# Editing an antibody Fv against a MaoC/PaaZ C-terminal domain-containing protein

The target is a MaoC/PaaZ C-terminal domain-containing protein from Actinomycetes.

Target sequence: MTHGATGLGSYEAWAELQAGTVLPSVTLEVTEQTVILVPVSTWDLFPGHHSPAYARSQGQPDMYLNTIALQGFVDRAITDHLGPDAWVRRRKIAMVDSVYPGDEIRGTATILAVRRGGESVEVDATVEVSTDRGVAVRAESTTHRYRSQ

Starting Fv, with VH and VL each numbered sequentially: VH: DVQLQESGPSLVKPSQTLSLTCSVTGDSISDDENSWIRKFPGNRLEYMGYVDPDGDTYYNPSLKSRISITRDTSKNQYYLDLNSVTTEDTATYYCANDENEYWGQGTLVTVSA VL: DIVLTQSPATLSVTPGNSVSLSCRASQSVEQALHWYQQKSHESPRLLIKFASMSLSGIPSRFSGSGSGTDFTLSINSVETEDFGMYFCQQSNDYHRTFGGGTKLEIK

Folding the sequences together gives this model.
Amino acid sequence: MTHGATGLGSYEAWAELQAGTVLPSVTLEVTEQTVILVPVSTWDLFPGHHSPAYARSQGQPDMYLNTIALQGFVDRAITDHLGPDAWVRRRKIAMVDSVYPGDEIRGTATILAVRRGGESVEVDATVEVSTDRGVAVRAESTTHRYRSQ
Amino acid sequence: DVQLQESGPSLVKPSQTLSLTCSVTGDSISDDENSWIRKFPGNRLEYMGYVDPDGDTYYNPSLKSRISITRDTSKNQYYLDLNSVTTEDTATYYCANDENEYWGQGTLVTVSA
Amino acid sequence: DIVLTQSPATLSVTPGNSVSLSCRASQSVEQALHWYQQKSHESPRLLIKFASMSLSGIPSRFSGSGSGTDFTLSINSVETEDFGMYFCQQSNDYHRTFGGGTKLEIK
């Protein structure tokens, strides 16, 4: 995936992407540890992300993933397929539903447009993150790839 | 909750520089694109240019020799400078951000002697 | 430059009827085509992005379709507040361009 003209990891493969292309999904099994580790590591100490009792007092069925964790997963839906030289320039994320321990999340990117410059390619995409209950996150991204020297 | 407000002169003389400010509240200008768009008499819209979240600028080729878009993230403002104006630059100038989901109210700039 | 040609230039309609506005691009813009409404003395308002994506706060009677070079904005059951100018705009190129507009007016 990250080498040559036959994979999506090359500049040439990015330049050949087409609107309407659906990238392979990425998945993640969400555990209690998954939910707790990102907020602790990023100083997001809001109790909804680590205390089930607090979350239930606020109307949630359990503690839930924070926005930072979901932003990272959205980016993975693009960068896992487009290689380490991809740069997510812009993301816009809408939280539709919460994600809880025990869920499996699936991230799927759809290409909307590809802008081709002399030294770079820029890709607009949507990303949907879903659980068994339906869509949890809708996102839009703009991702850049510079031509390697 | 995101609000944009254009400010600057309403009258500019030919050959001078038109300078406008867009003040943004409710979100950081470094998170999105920040654009300048103008409307001429006769209902024609022109995309003048934009600055992306990384600070890179993209200009309309017809304006490239005269236009500069800059920003000050500490003030949450971005700016338009258009050099060497003529009467053909008379228009209503809009700032817009977040891929043009949010717009200022517009400011009419007249270029005349 | 990518030229966007909107037709018709003026469209007269009785409220309650449905209309379709056309935008044609001089070359493919894939799905990077956006629709705006502008009423007198107001700023432009984004109605549809990326050909068909809905936005929060926009009435469901507005919908968009198309890809490549041919795009349509549909207004189902036009209401009196819908009269005004409609513009398409492409972002497939770094040099973004607008169409010339369609004026929607009361018949």

Every structure and binding outcome described here is a computational prediction, not a measurement.

## Variant 1: VL Y94F

Grafting VL Y94F onto the starting design improves its predicted grip on the target. The CDR-L3 ring still rests against target R115 and E122 and now also meets H144, while VL Q31 loses its packing and backbone hydrogen bond with target L112. The ring may seat better without its hydroxyl. This variant becomes the incumbent.

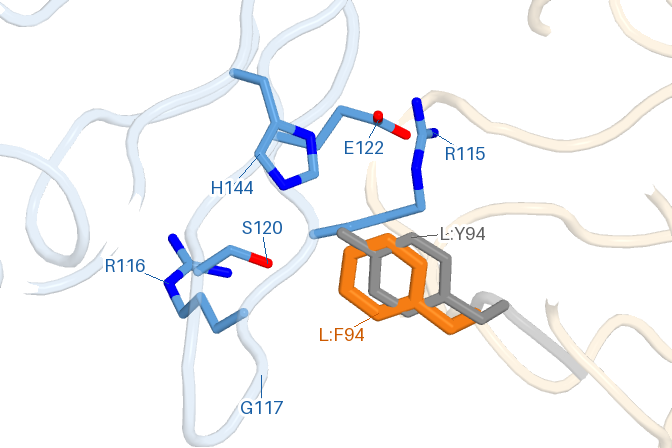
VL Y94F near target R115, E122 and H144, with the old side chain gray, the new one orange and target residues blue. Dashes in these pictures mark polar contacts in a single prediction; the discussion ignores those that don't recur across predictions.

## Variant 2: VH D56W + VH D98Y + VL N92W

Once VH D56W + VH D98Y + VL N92W are made, the modelled interaction is severely undermined, and no reliable pose emerges. In the incumbent, VH D56 forms a salt bridge with target R89, and VH D98 with target R90 and K92. Lost charge or added bulk could be responsible. The incumbent stays.

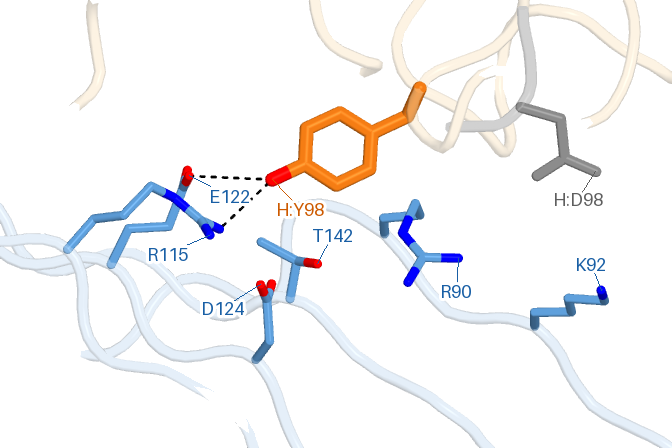
VH D98Y with target R90, K92 and D124.

## Variant 3: VH D32F + VH Y58H + VL F50D

When VH D32F + VH Y58H + VL F50D are introduced, predicted binding declines sharply, and the Fv cannot be placed with confidence. The edits remove an acid paired with target R90, a tyrosine hydrogen-bonded to R89 and a ring lying on L112 and D124. VL D50 might also repel target D124. None is kept.

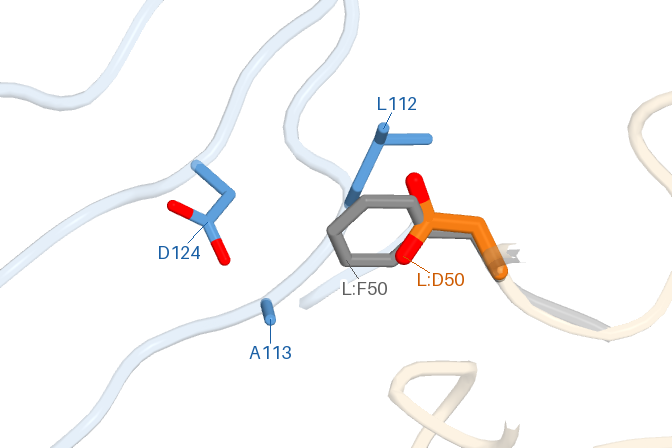
VL F50D laid onto the incumbent's pose, beside target L112, A113 and D124.

## Variant 4: VH E99I + VL E30Q + VL S91Q

Grafting VH E99I + VL E30Q + VL S91Q onto the incumbent leaves its predicted grip about the same. VH I99 still touches target R90, giving up the salt bridge but also the like-charge proximity to D124 and E140. VL Q30 trades a salt bridge with target R116 for a hydrogen bond to the A19 backbone and contact with A113. VL Q91 adds a hydrogen bond to target D124. Gains and losses may cancel, and the incumbent stays.

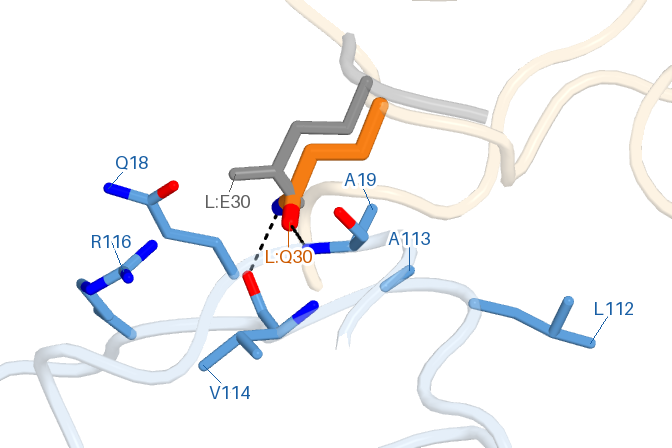
VL E30Q with target A19, A113, V114 and R116.

## Variant 5: VH E99N + VH E101D + VL F94R

Once VH E99N + VH E101D + VL F94R are made, the computed interaction is greatly weakened, with no dependable pose. The incumbent's two CDR-H3 glutamates pair with target R90 and K92. Besides altering both, the variant puts a positive charge where a ring lies against target R115, which may be repulsive. The edits are dropped.

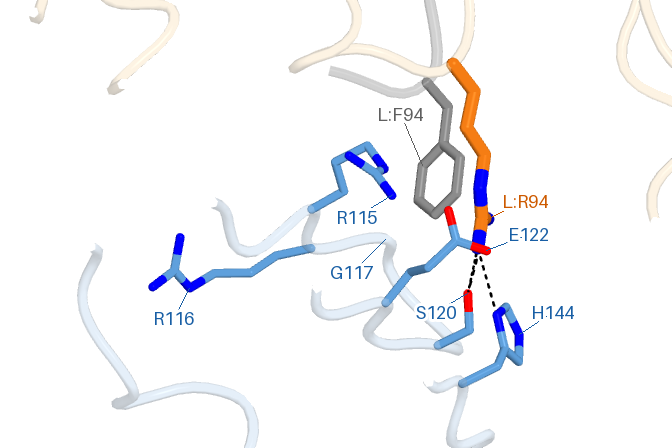
VL F94R with target R115, R116, E122 and H144.

## Variant 6: VL F94G

When VL F94G is introduced, predicted binding falls steeply and the pose becomes uncertain. Glycine has no side chain to lay against target R115, E122 and H144, and it may also loosen CDR-L3. This single edit suggests that the ring is an anchor, and VL F94 stays.

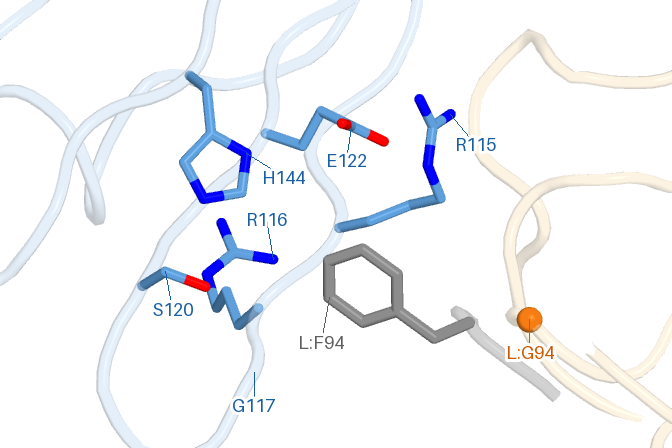
VL F94G with target R115, E122 and H144.

## Variant 7: VH P53F

Grafting VH P53F onto the incumbent greatly loosens its modelled grip, leaving no trustworthy pose. The proline sits against target R89 and restricts the CDR-H2 backbone. Phenylalanine may be too large here, or may let the loop change shape. The proline is retained.

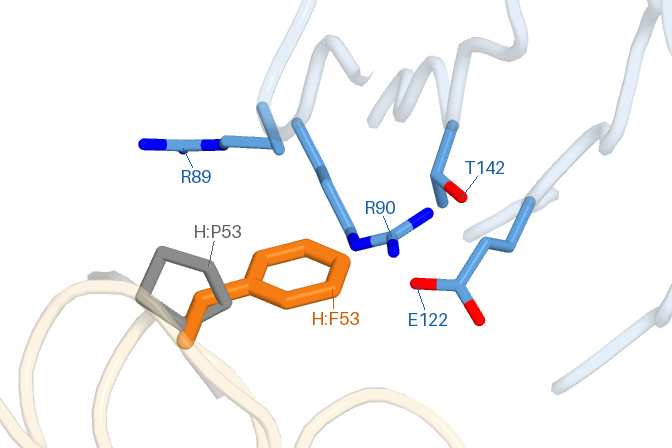
VH P53F with target R89, R90, E122 and T142.

## Variant 8: VH D52P

Once VH D52P is made, the predicted interaction is roughly preserved. Proline keeps the contact with target R89 and loses the salt bridge, but it also removes a negative charge near target E122. These effects plausibly offset each other. The edit is not carried forward.

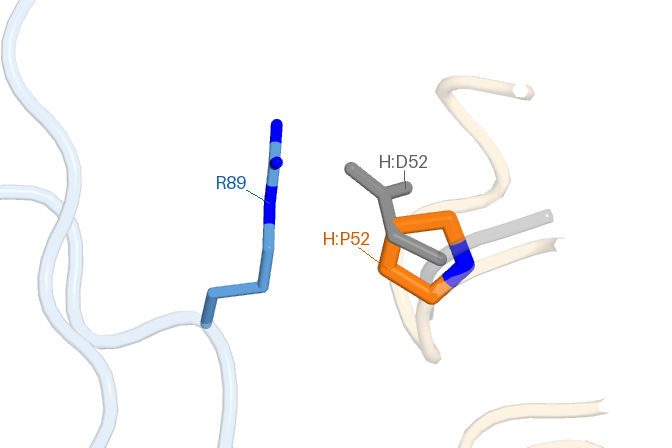
VH D52P beside target R89.

## Variant 9: VH D54F + VL Q31L + VL N92V

When VH D54F + VL Q31L + VL N92V are introduced, predicted binding improves. VH F54 lies against target R89 without the aspartate's salt bridge or its hydrogen bond to W87, and VH Y58 loses its hydrogen bond to target R89. VL L31 settles onto target A19 and L112, whereas glutamine only grazes G20 and L112. VL position 92 remains peripheral. Nonpolar packing may outweigh the lost polar bonds, though no single edit can be credited. This variant becomes the incumbent.

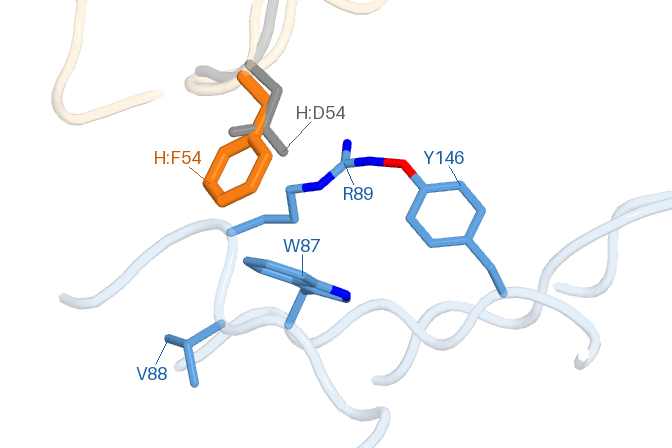
VH D54F with target W87, V88, R89 and Y146.

## Variant 10: VH P53E + VL A32D + VL F50L

Grafting VH P53E + VL A32D + VL F50L onto the incumbent drastically loosens its predicted grip, and no clear pose is found. The proline on target R89 and the ring on target L112 and D124 are both replaced, and an acid arrives beside nonpolar target L112 and A113. Any of these could hurt. The incumbent stays.

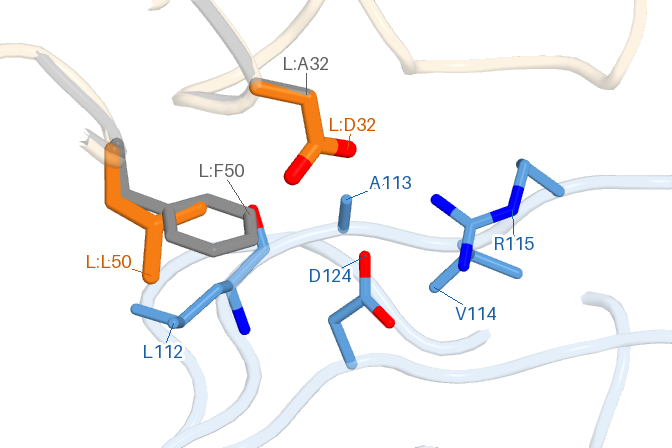
VL F50L + VL A32D laid onto the incumbent's pose, near target L112, A113 and D124.

## Variant 11: VH F54M + VH D56V + VL S91W

Once VH F54M + VH D56V + VL S91W are made, the modelled interaction is badly undermined. VH M54 contacts target W87 instead of R89, and VH V56 loses the salt bridge to target R89 and the hydrogen bond to Y146. VL W91 leans on target R115 without the earlier backbone hydrogen bond. Salt bridges from VH D32 to target R90 and from VH D52 to target R89 also vanish, while VH E99 gains one to target R89, suggesting a shifted interface. The edits are dropped.

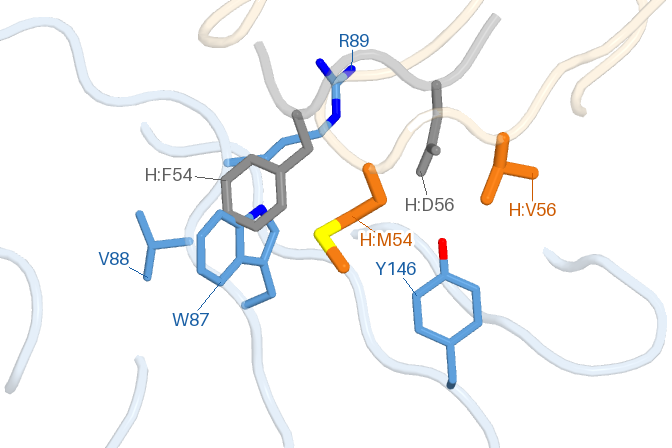
VH F54M + VH D56V with target W87, R89 and Y146.

## Variant 12: VH D31V + VH F54Y + VL F50L

When VH D31V + VH F54Y + VL F50L are introduced, computed binding declines heavily, with no reliable pose. VH D31 only skims target R90, but the two phenylalanines pack against target R89 and against L112 and D124. VL F50L, shared with variant 10, is a suspect, although it is not tested alone. The incumbent stays.

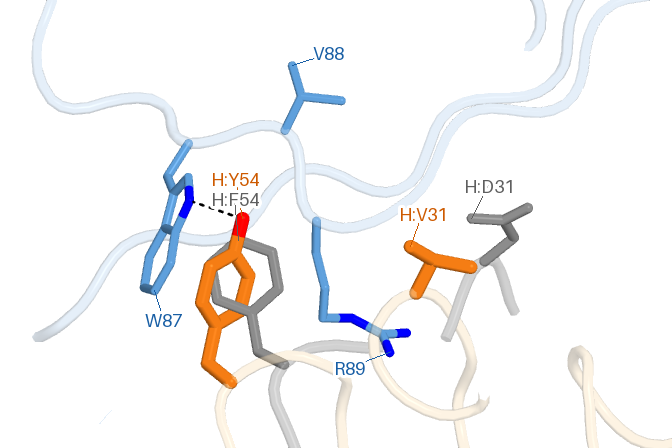
VH F54Y + VH D31V with target W87, V88 and R89.

## Variant 13: VH P53A + VL A32E + VL D93L

Grafting VH P53A + VL A32E + VL D93L onto the incumbent makes its expected grip far weaker and its placement uncertain. VL D93 has only marginal contact with target R115. As in variant 10, losing the proline on target R89 and adding an acid beside target L112 are both plausible causes. None of the edits is kept.

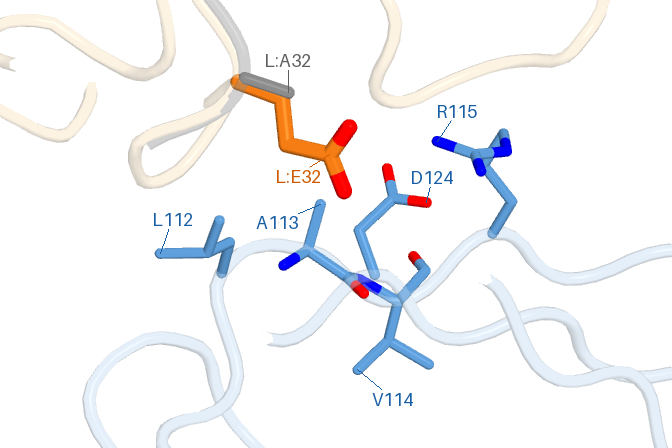
VL A32E laid onto the incumbent's pose, near target L112, A113 and D124.

## Variant 14: VH Y58L + VL L31F + VL F94L

Once VH Y58L + VL L31F + VL F94L are made, the predicted interaction is weakened. VL F31 keeps its contacts with target A19 and L112 and adds a backbone hydrogen bond to L112. However, VL L94 merely brushes target R115, where phenylalanine covers R115, R116, G117, E122 and H144. VH L58 makes no lasting contact, and VH E33 replaces VH D56 in bridging to target R89. The lost ring at VL 94 is a likely cause, given variant 6. The incumbent stays.

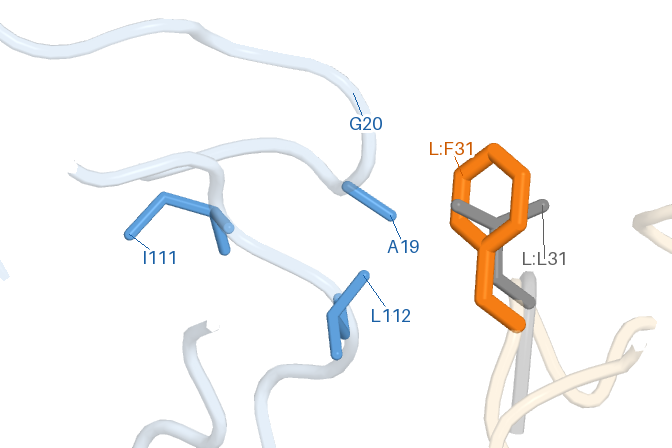
VL L31F with target A19, G20, I111 and L112.

## Variant 15: VH D31N

When VH D31N is introduced, predicted binding holds about steady. Acid and amide alike scarcely reach target R90, so charge at this CDR-H1 position seems to matter little. The incumbent stays.

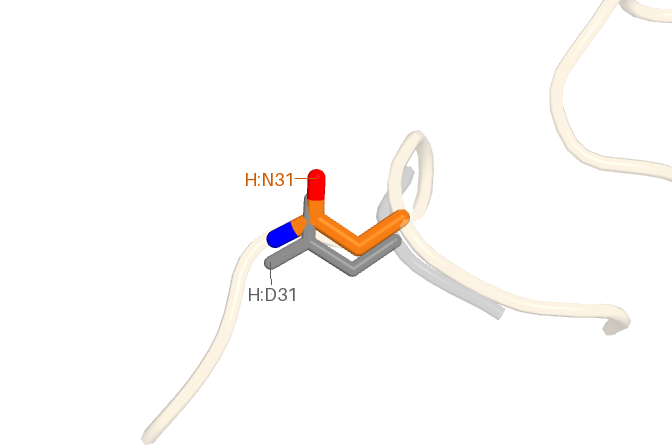
VH D31N, with no target residue close enough to be drawn.

## Variant 16: VL F94G

Grafting VL F94G onto the present incumbent greatly loosens its predicted grip, again leaving no dependable pose. The edits from variant 9 apparently cannot make up for removing the ring from target R115, R116, G117, E122 and H144. VL F94 is retained.

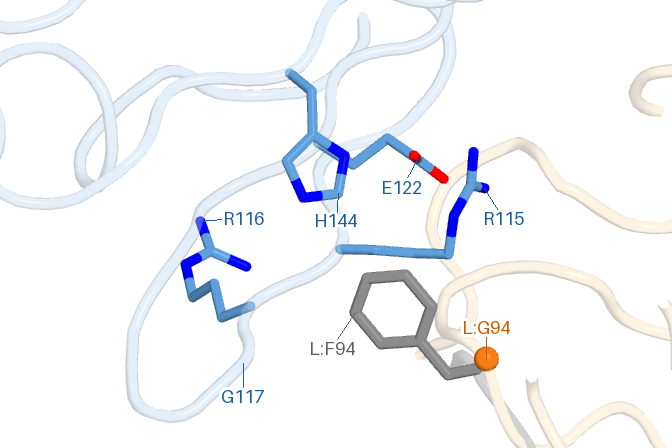
VL F94G laid onto the incumbent's pose, near target R115, R116, G117, E122 and H144.

## Variant 17: VH D31N + VH N100G + VL E30Q

Once VH D31N + VH N100G + VL E30Q are made, the modelled interaction is strengthened. VL Q30 gives up the salt bridge to target R116, keeps its contact with A19 and its hydrogen bond to the V114 backbone, and adds packing against A113. Next to it, VL L31 gains a backbone hydrogen bond with target L112. VH N31 remains marginal, and VH position 100 has no stable target contact before or after.

CDR-L1 may fit more closely, or glycine may relax CDR-H3. The credit is unresolved, since VH D31N is neutral alone and VL E30Q also appears in the neutral variant 4. This variant becomes the incumbent.

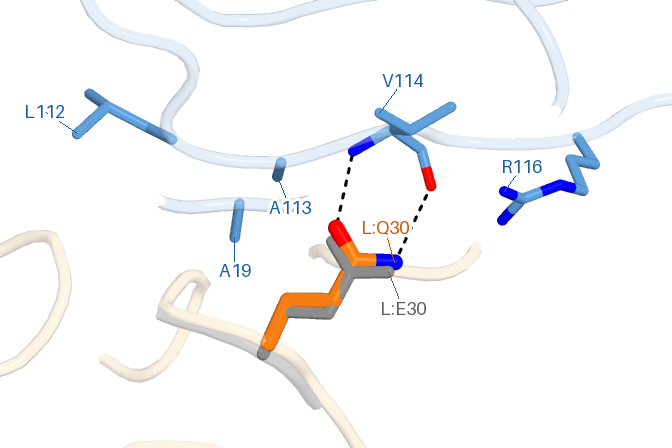
VL E30Q with target A19, L112, A113, V114 and R116.

## VH D31N + D54F + N100G with VL E30Q + Q31L + N92V + Y94F

The best design overall is variant 17, which also carries the edits of variants 1 and 9. Its predicted binding is far better than that of the starting design, and its interface is modelled with moderate confidence.

Final Fv: VH: DVQLQESGPSLVKPSQTLSLTCSVTGDSISNDENSWIRKFPGNRLEYMGYVDPFGDTYYNPSLKSRISITRDTSKNQYYLDLNSVTTEDTATYYCANDEGEYWGQGTLVTVSA VL: DIVLTQSPATLSVTPGNSVSLSCRASQSVQLALHWYQQKSHESPRLLIKFASMSLSGIPSRFSGSGSGTDFTLSINSVETEDFGMYFCQQSVDFHRTFGGGTKLEIK

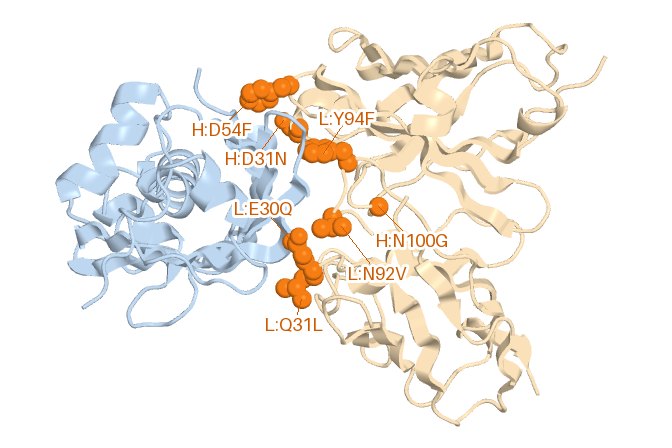
The final complex, with the target pale blue, the binder pale orange and side chains that differ from the start as orange spheres.

## What the predictions favor

The target offers a charged, mostly β-strand surface with a nonpolar patch at A19, L112 and A113. In VL, the predictions most clearly favor an aromatic ring at position 94 against target R115 and E122, with phenylalanine ahead of tyrosine. The best design covers the nonpolar patch with uncharged VL Q30, L31 and F50, though the evidence for each comes from combined edits. Hydrogen bonds involving backbone atoms link VL Q30, L31 and S91 to the target strand from L112 to R115.

In VH, the predictions favor P53 against target R89, where the best design also places VH F54. Acids supply the complementary charge: VH D52 and D56 for target R89, and VH E99 for target R90. Not every salt bridge is needed, since variants replacing VH D52 or E99, both close to target acids, fare about the same.

The clearest things to avoid are glycine at VL 94 and phenylalanine at VH 53. Combined edits also argue, less firmly, against leucine or arginine at VL 94, an acid at VL 32, and replacing VH P53, VH D56 or VL F50.